Design review: a minibinder against a bacterial phage gp6-like head-tail connector protein

Target sequence: MSTISVEDVKEALRVTHSRDDALLQRLTDGAENEAMRFMNRTQLPTLPQDYPPLRDSDGNLVSEAVPSSEDAVAPDVVTAVFLLVQALYEAATPDDIAKLRGCAETILMPYRVGLGV

Starting binder, 94 residues: SEAEELREVLREYYPGVAKRYDEIVEGPGDRELAERVKQLEKLLEMPGIPFKHEDLFYALLRILGVPPKEAEKIAKELEEKLKEYREKRKKEEQ

Backbone model:
Amino acid sequence: MSTISVEDVKEALRVTHSRDDALLQRLTDGAENEAMRFMNRTQLPTLPQDYPPLRDSDGNLVSEAVPSSEDAVAPDVVTAVFLLVQALYEAATPDDIAKLRGCAETILMPYRVGLGV
Amino acid sequence: SEAEELREVLREYYPGVAKRYDEIVEGPGDRELAERVKQLEKLLEMPGIPFKHEDLFYALLRILGVPPKEAEKIAKELEEKLKEYREKRKKEEQ
């Protein structure tokens, strides 16, 4: 089950035809599941209820959680899912796949949660 | 090099963000995060990437701890300031 539409994925990846819609749907489902497993979540995070505080190496608060009156899938999480779909859709080289996955994981890192907190 | 340009512009216009960026990349703390940020920097230089640099700047700013509204504003401003920075560099190199 996908939260992000194939139409949005096609626009982000600049796919102008419909021949791969079924494939892109399955890759998007897979990418969302991979993202959720990395974040240890059962849903894609929305702004800002799932945003934890960030601290630097000295323990200083860099950013604290800020509540919002409007909820939508966080735009950076959406970008991470697009990177994962691109990695799966254009499986050109193992090195490129690893770079795209690594970048997506880096984007998702602030959204990671522990289940027993 | 594009990562260095980004950090120079951040130092001039957004010094708090630049300090956090430097601490992650050059500091002794979380080496895995530092390596992952460097991977994201390389994505900005990777040819054939269909995504707008503004979207990648937003994601990076969120990693650095910038709140969503500020990150959106800075990402838009940053793209414009980087274009100006690069044009100045080209003139100085000629």
């Amino acid at each position: 089950m996908s939260t992000i539409s194939v139409e949005d994925v096609k626009e982000a990846l600049r796919v102008t035809h419909s021949r791969d819609d079924a494939l892109l749907q399955r890759l998007t489902d897979g990418a969302e599941n991979e993202a959720m497993r990395f974040m240890n979540r059962t849903q894609l995070p929305t702004l800002p209820q799932d945003y934890p505080p960030l601290r630097d190496s000295d323990g200083n608060l860099v950013s604290e959680a800020v509540p919002s009156s409007e909820d939508a899938v966080a735009p950076d999480v959406v970008t991470a899912v697009f990177l994962l779909v691109q990695a799966l859709y254009e499986a050109a080289t193992p090195d490129d796949i690893a770079k795209l996955r690594g970048c997506a994981e880096t984007i998702l890192m602030p959204y990671r949660v522990g289940l027993g907190v | 090099s594009e990562a260095e340009e980004l950090r120079e512009v951040l130092r001039e216009y957004y010094p708090g963000v630049a300090k956090r960026y430097d601490e992650i990349v050059e500091g002794p703390g979380d080496r895995e995060l530092a390596e992952r940020v460097k991977q994201l920097e390389k994505l900005l230089e990777m040819p054939g990437i269909p995504f707008k640099h503004e979207d990648l700047f937003y994601a990076l700013l969120r990693i650095l701890g910038v709140p969503p509204k500020e990150a959106e504003k800075i990402a838009k401003e940053l793209e414009e300031k980087l274009k100006e920075y690069r044009e100045k560099r080209k003139k100085e190199e000629q």

The site on the connector protein is mostly helical. Binder helix 3 lies along the target from Gly102 to Met109, and helix 4 reaches target Pro75, Asp76, Thr106 and Ile107. The binder loop between them meets target Ala12, Leu13, Arg14, Phe82, Leu83, Gln86 and Asp96.

Nothing here is measured; every structure and outcome is predicted. Each mutant is built on and compared with the template, meaning the best design so far.

1. The binder with Ile49Asp is predicted to underperform the template by a wide margin. Ile49, in the binder loop, only grazes target Gln86 and Leu100, yet with aspartate there the binder cannot be placed reliably. A carboxylate may be costly beside the nonpolar leucine, or the loop may need isoleucine to hold its shape. The edit is dropped.

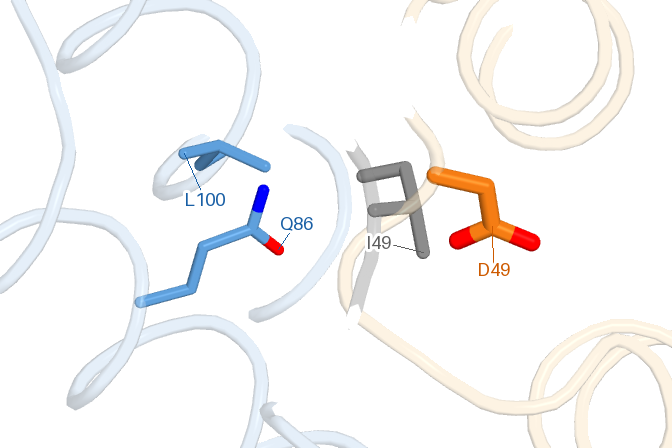
Ile49Asp near target Gln86 and Leu100, with the old side chain gray, the new one orange and target residues blue. The close-ups each come from a single predicted structure, whose polar contacts are dashed; a bond that most other predictions lack is treated as absent in the text.

2. Carrying Arg36Phe and Pro50Lys, the binder is greatly impaired in predicted binding. In the template, Arg36 on helix 3 forms a salt bridge with target Glu105 and lies against Thr106 and Met109, while loop residue Pro50 rests on target Leu13, Arg14 and Gln86. The mutant yields no trustworthy complex, and the loss cannot be assigned to either edit. Neither is kept.

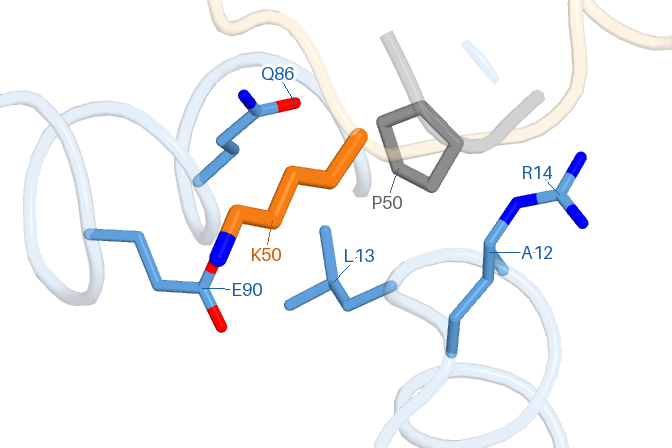
Pro50Lys with target Ala12, Leu13, Arg14, Gln86 and Glu90.

3. Ala59Asn is a probable impairment, and a large one. Ala59, on binder helix 4, sets its methyl group against target Ile107. Asparagine is bigger and needs hydrogen-bond partners, so it probably suits this nonpolar spot poorly. No dependable binding mode emerges, and alanine stays.

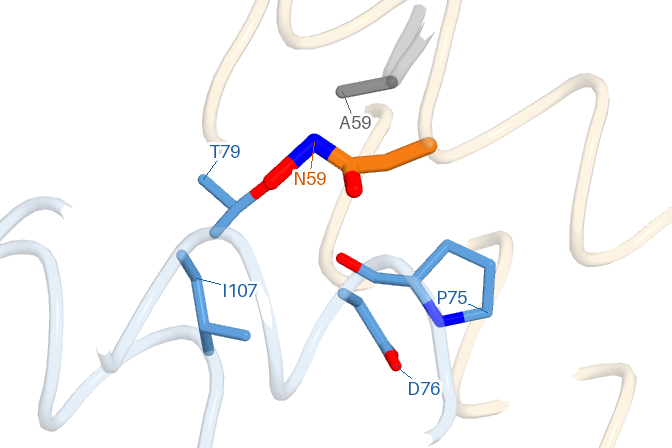
Ala59Asn with target Pro75, Asp76, Thr79 and Ile107.

4. After Leu56Lys, modelled binding deteriorates. Leu56 on binder helix 4 just brushes target Thr79, and lysine finds no lasting partner. The binder shifts, and its Pro50 loses contact with target Gln86. The leucine, which is retained, may help seat the helix and loop in a way that a charged side chain cannot.

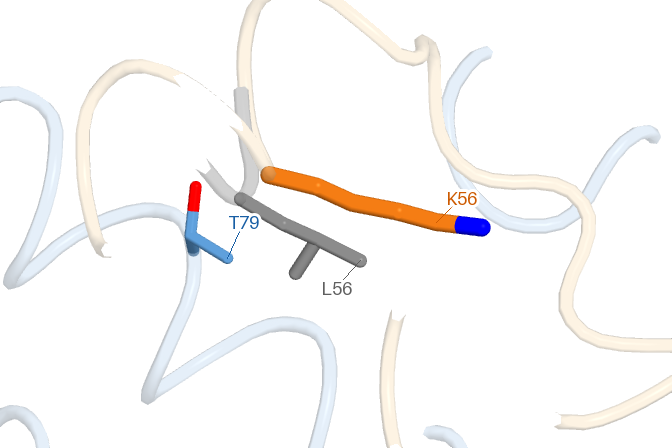
Leu56Lys beside target Thr79.

5. The binder with Gln39Phe and Pro68Tyr is expected to underperform the template. Gln39 on helix 3 lies over target Gly102, and Pro68 on helix 5 touches target Leu47. Either aromatic ring could be too bulky, but the mutant's placement is uncertain and the two effects cannot be separated. Both edits are discarded.

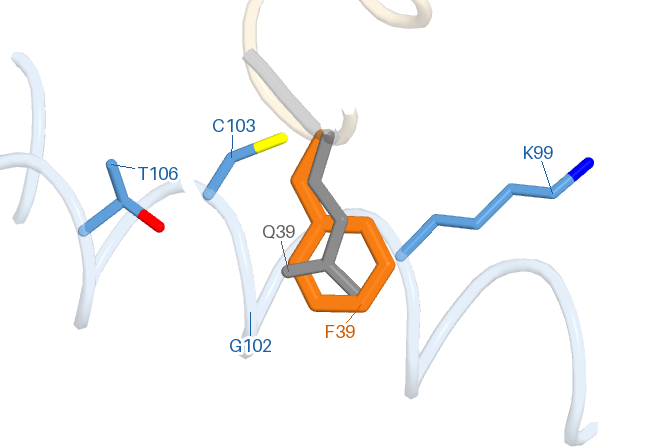
Gln39Phe with target Lys99, Gly102, Cys103 and Thr106.

6. Carrying Arg62Ile, the binder is severely impaired in computed binding. Arg62 on helix 4 lies against target Asp76, whereas the mutant has no convincing position on the target. A short, branched hydrocarbon presumably suits an acidic neighbor less well than a long, positive side chain. Arginine stays.

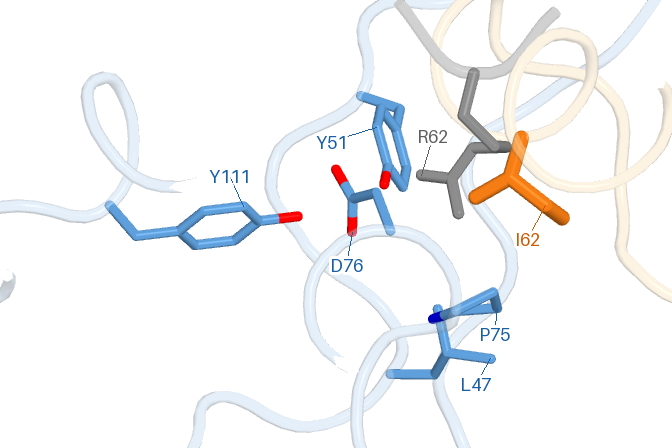
Arg62Ile with target Leu47, Tyr51, Pro75, Asp76 and Tyr111.

7. Arg62Tyr is a probable impairment. Tyrosine keeps the contact with target Asp76 and adds Leu47, Ala74 and Pro75. The binder moves, gaining a salt bridge from its Lys19 to target Asp58 and a hydrogen bond from its Glu23 to target Ser57. However, binder Arg36, Pro50 and Phe51 lose target Met109, Gln86 and Ala12, respectively. The new contacts apparently do not repay that disturbance, and the template stands.

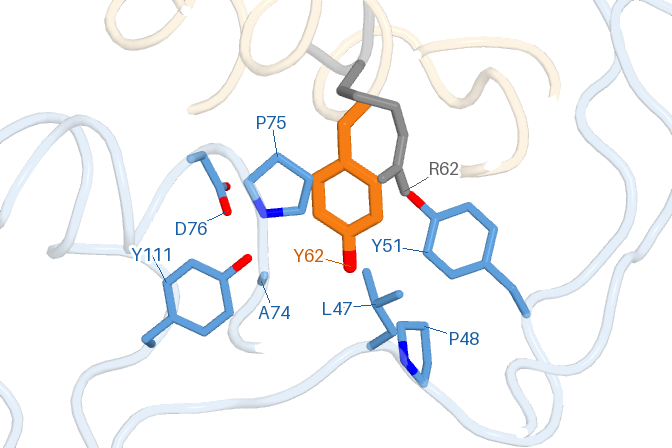
Arg62Tyr with target residues including Leu47, Ala74, Pro75 and Asp76.

8. After Phe51Gln, predicted binding deteriorates sharply. Phe51 extends from the binder loop into a hydrophobic patch formed by target Ala12, Leu13, Phe82 and Leu83. With glutamine, no reliable complex is found, plausibly because burying an amide here leaves its hydrogen bonds unsatisfied. The edit is dropped.

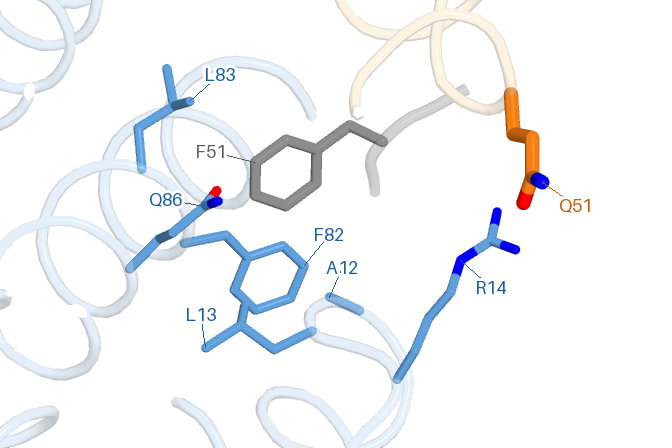
Phe51Gln laid onto the earlier design's pose, with target Ala12, Leu13, Phe82 and Leu83.

9. The binder with Phe51Ile and Pro67Leu is predicted to outbind the template. Ile51 stays on target Ala12 and Phe82 but lacks the ring's contacts with Leu13 and Leu83. Binder position 67, in another loop, has no persistent target contact before or after. The contacts do not explain the gain, and neither edit can take sole credit. Both enter the template.

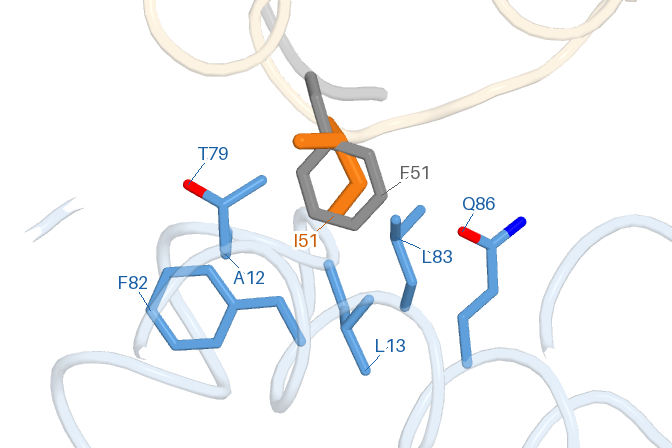
Phe51Ile with target Ala12, Leu13, Thr79, Phe82, Leu83 and Gln86.

10. Carrying Leu40Glu and Ala59Pro, the binder is heavily impaired in modelled binding. Leu40 on helix 3 meets target Cys103, and Ala59 on helix 4 meets target Ile107; the mutant cannot be positioned with confidence. Glutamate may bury a charge and proline may distort its helix, so either could be responsible. Neither is kept.

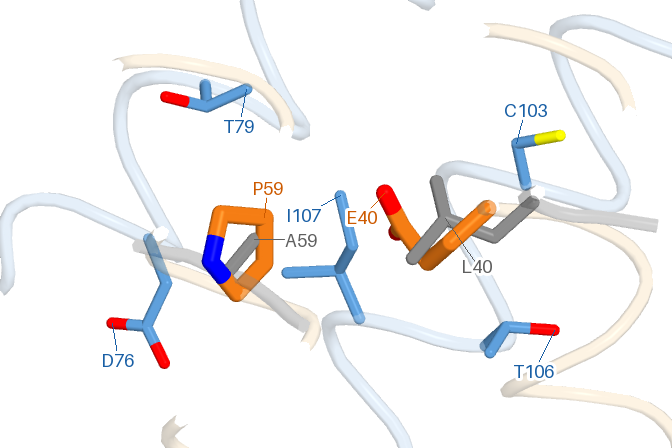
Leu40Glu and Ala59Pro laid onto the earlier design's pose, with target Asp76, Thr79, Cys103, Thr106 and Ile107.

11. Pro50Lys is a probable improvement. Lysine preserves proline's contacts with target Leu13 and Gln86 and its backbone hydrogen bond to Arg14. It adds a salt bridge with target Glu90 and a backbone hydrogen bond to Gln86, the likely sources of the gain. Binder Leu43 and Met46 also reach target Leu100, although binder Ile51 leaves target Ala12. Lys50 joins the template. The loss in mutant 2 therefore probably reflects Arg36Phe or the earlier sequence background.

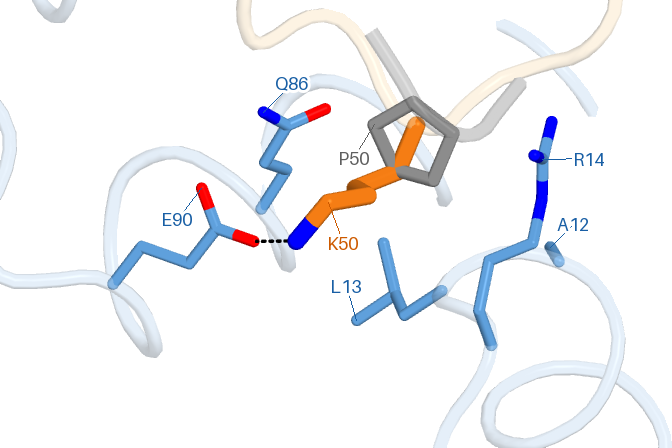
Pro50Lys beside target Leu13, Arg14, Gln86 and Glu90.

12. After Tyr58Glu, computed binding deteriorates. Tyr58 on binder helix 4 covers target Pro75 and Asp76, whereas glutamate scarcely reaches Pro75 and the binder shifts. Losing a ring that lies well against proline, and bringing a negative charge near aspartate, could both contribute. Tyrosine stays.

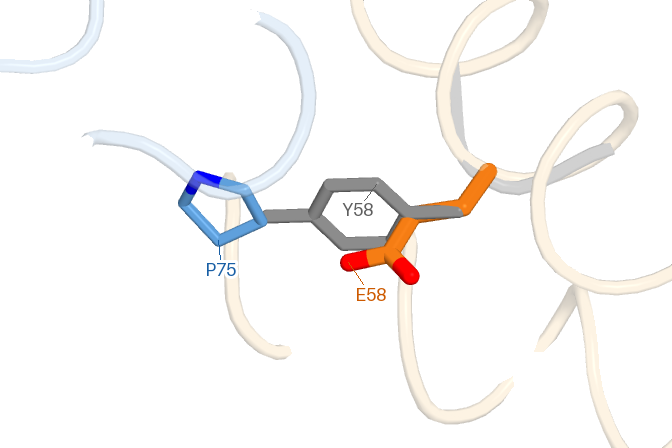
Tyr58Glu beside target Pro75, with the old binder laid onto the new pose.

13. The binder with Arg36Phe alone is predicted to underperform the template. In this template's model, Arg36 simply rests against target Thr106, and phenylalanine does the same, so the contacts leave the loss unexplained. A wholly nonpolar ring may be less suitable near the target's acidic Glu105. The edit is dropped.

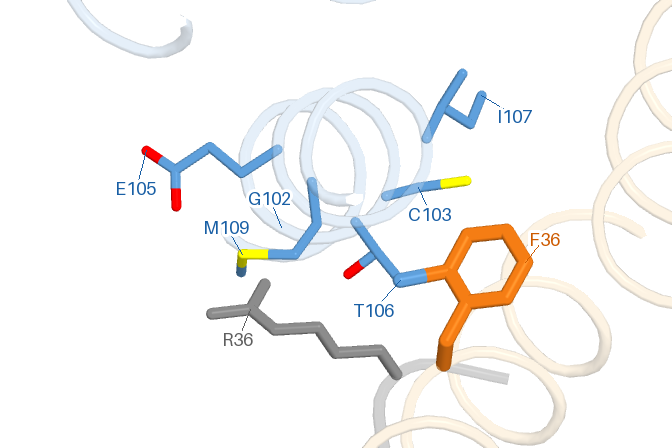
Arg36Phe with target residues including Glu105, Thr106 and Met109.

14. Carrying Met46Tyr and Asp55Tyr, the binder is impaired in predicted binding. Loop residue Met46 touches target Asp96 and Leu100; tyrosine hydrogen-bonds to Asp96 and exchanges Leu100 for Lys99. On helix 4, Asp55 only skims target Thr79, while Tyr55 lies against Ala12, Thr79 and Phe82. The binder shifts: its Ile51 gains target Ala12 and Leu13 but loses Gln86, and its Leu43 loses target Leu100. Bulk at either position may displace a better fit, and neither edit is kept.

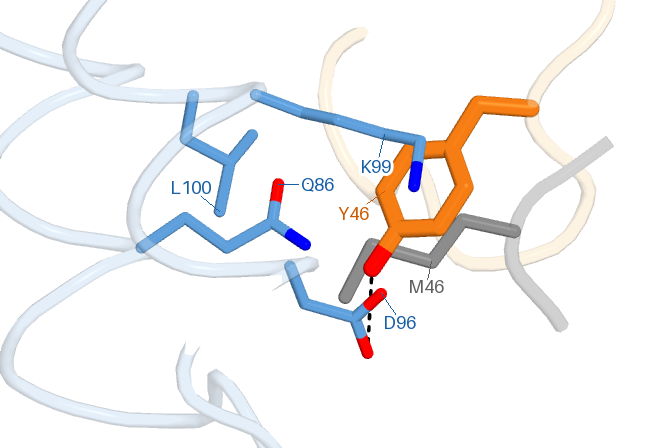
Met46Tyr with target Gln86, Asp96, Lys99 and Leu100.

15. Tyr58Phe is a probable impairment. Both rings contact target Pro75 and Asp76, so no lost contact accounts for the result. Together with mutant 12, this suggests that binder position 58 benefits from both ring and hydroxyl, perhaps because a neutral polar tip suits the neighboring aspartate. Tyrosine is retained.

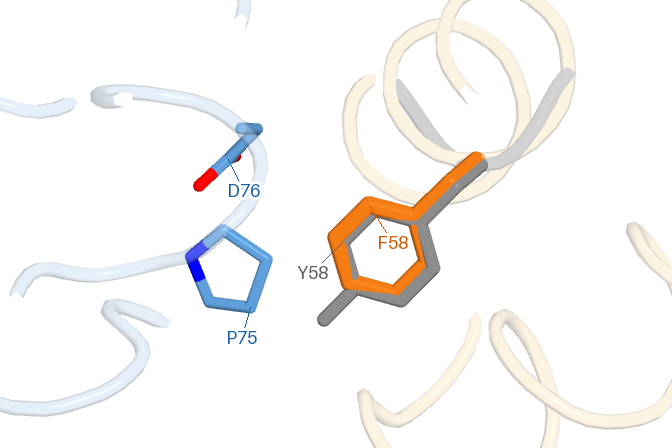
Tyr58Phe beside target Pro75 and Asp76, with the old binder laid onto the new pose.

16. After Arg36Gln and Met46Phe, modelled binding remains comparable. Gln36 touches target Thr106 as arginine does, and Phe46 keeps target Asp96 and Leu100 while adding Lys99. Binder Leu40 gains target Thr106, and binder Leu43 loses target Leu100. The edits may each be neutral or may offset one another. The template is unchanged.

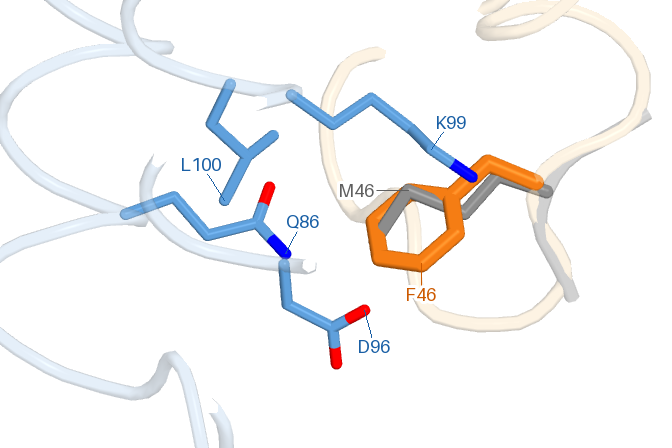
Met46Phe with target Gln86, Asp96, Lys99 and Leu100, the old binder laid onto the new pose.

17. The binder with Ile49Pro is expected to fall far short of the template. Ile49 has only glancing contact with target Leu83, Gln86 and Leu100, and proline has none that persists. More tellingly, binder Gly48 and Lys50 lose their backbone hydrogen bonds to target Gln86, and binder Ile51 loses its contact there too. Read with mutant 1, this suggests that isoleucine supports the loop shape that engages Gln86. Ile49 stays.

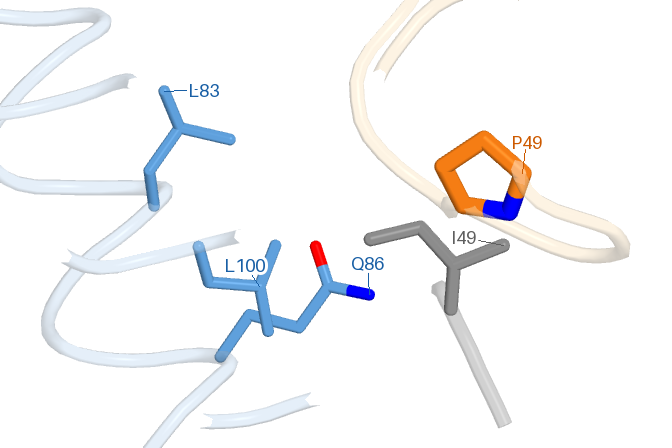
Ile49Pro with target Leu83, Gln86 and Leu100.

18. Carrying Leu43Ala, the binder is improved in predicted binding. Leu43 on helix 3 touches target Leu83, Lys99, Leu100 and Cys103, and alanine keeps only Cys103. However, binder Ile49 now settles against target Leu100, and binder Asp55 against target Thr79. Removing bulk may let the surrounding residues sit closer. Ala43 enters the template.

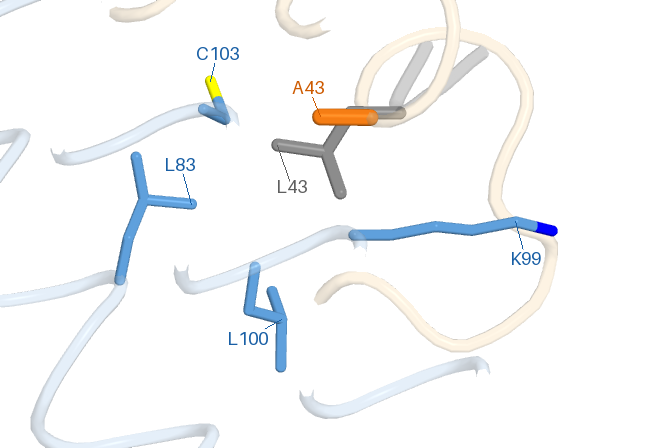
Leu43Ala with target Leu83, Lys99, Leu100 and Cys103.

19. Arg36Tyr is a probable wash. In this template, binder Arg36 again forms a salt bridge with target Glu105. Tyrosine lies against that glutamate instead, keeping the contacts with target Thr106 and Met109 and the backbone hydrogen bond to Thr106. The salt bridge thus appears replaceable, but the template keeps arginine.

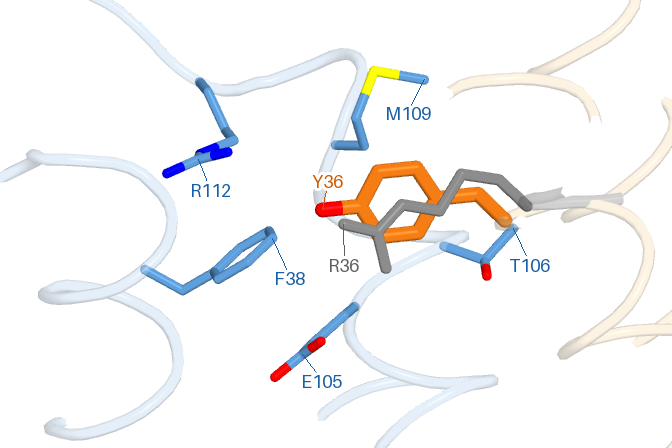
Arg36Tyr with target Phe38, Glu105, Thr106, Met109 and Arg112.

The best design overall is mutant 18, which carries Leu43Ala, Pro50Lys, Phe51Ile and Pro67Leu. It is predicted to bind far better than the starting binder, and its interface is modelled with confidence.

Final sequence: SEAEELREVLREYYPGVAKRYDEIVEGPGDRELAERVKQLEKALEMPGIKIKHEDLFYALLRILGVLPKEAEKIAKELEEKLKEYREKRKKEEQ

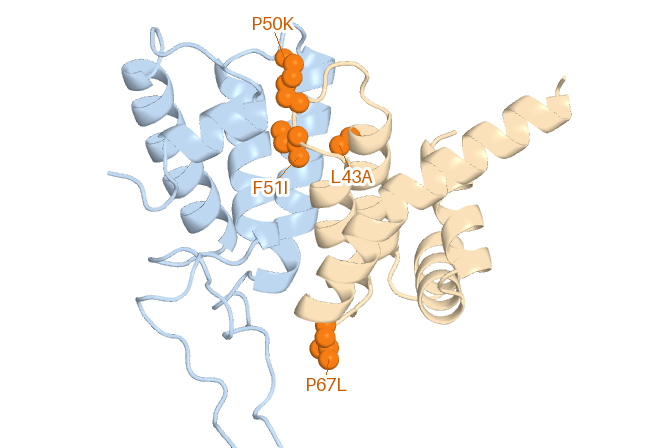
The final complex, with the target pale blue, the binder pale orange and side chains that differ from the start as orange spheres.

Against this target, the predictions favor a binder loop that makes backbone hydrogen bonds from Gly48 and Lys50 to target Gln86, and from Lys50 to target Arg14. Lysine at 50 also pairs with target Glu90. Binder position 51 calls for a hydrophobic side chain against target Phe82 and Leu83, and isoleucine serves. Ile49 appears to support the loop, while Met46 covers target Asp96, Lys99 and Leu100.

On the binder helices, the predictions favor alanine at 43 and 59, facing target Cys103 and Ile107, and leucine at 56. Tyr58 and Arg62 are preferred near target Pro75 and Asp76. Binder Leu40 also lies on target Cys103, though its contribution is never isolated. Position 36 seems more permissive: arginine and tyrosine fare alike, and glutamine is tolerated alongside Met46Phe, but phenylalanine, which lacks a polar group, does worse.

The predictions disfavor aspartate or proline at binder position 49, lysine at 56, amides at 51 and 59, and glutamate or phenylalanine at 58. They also argue against adding aromatic bulk that shifts the binder, even when it brings new contacts.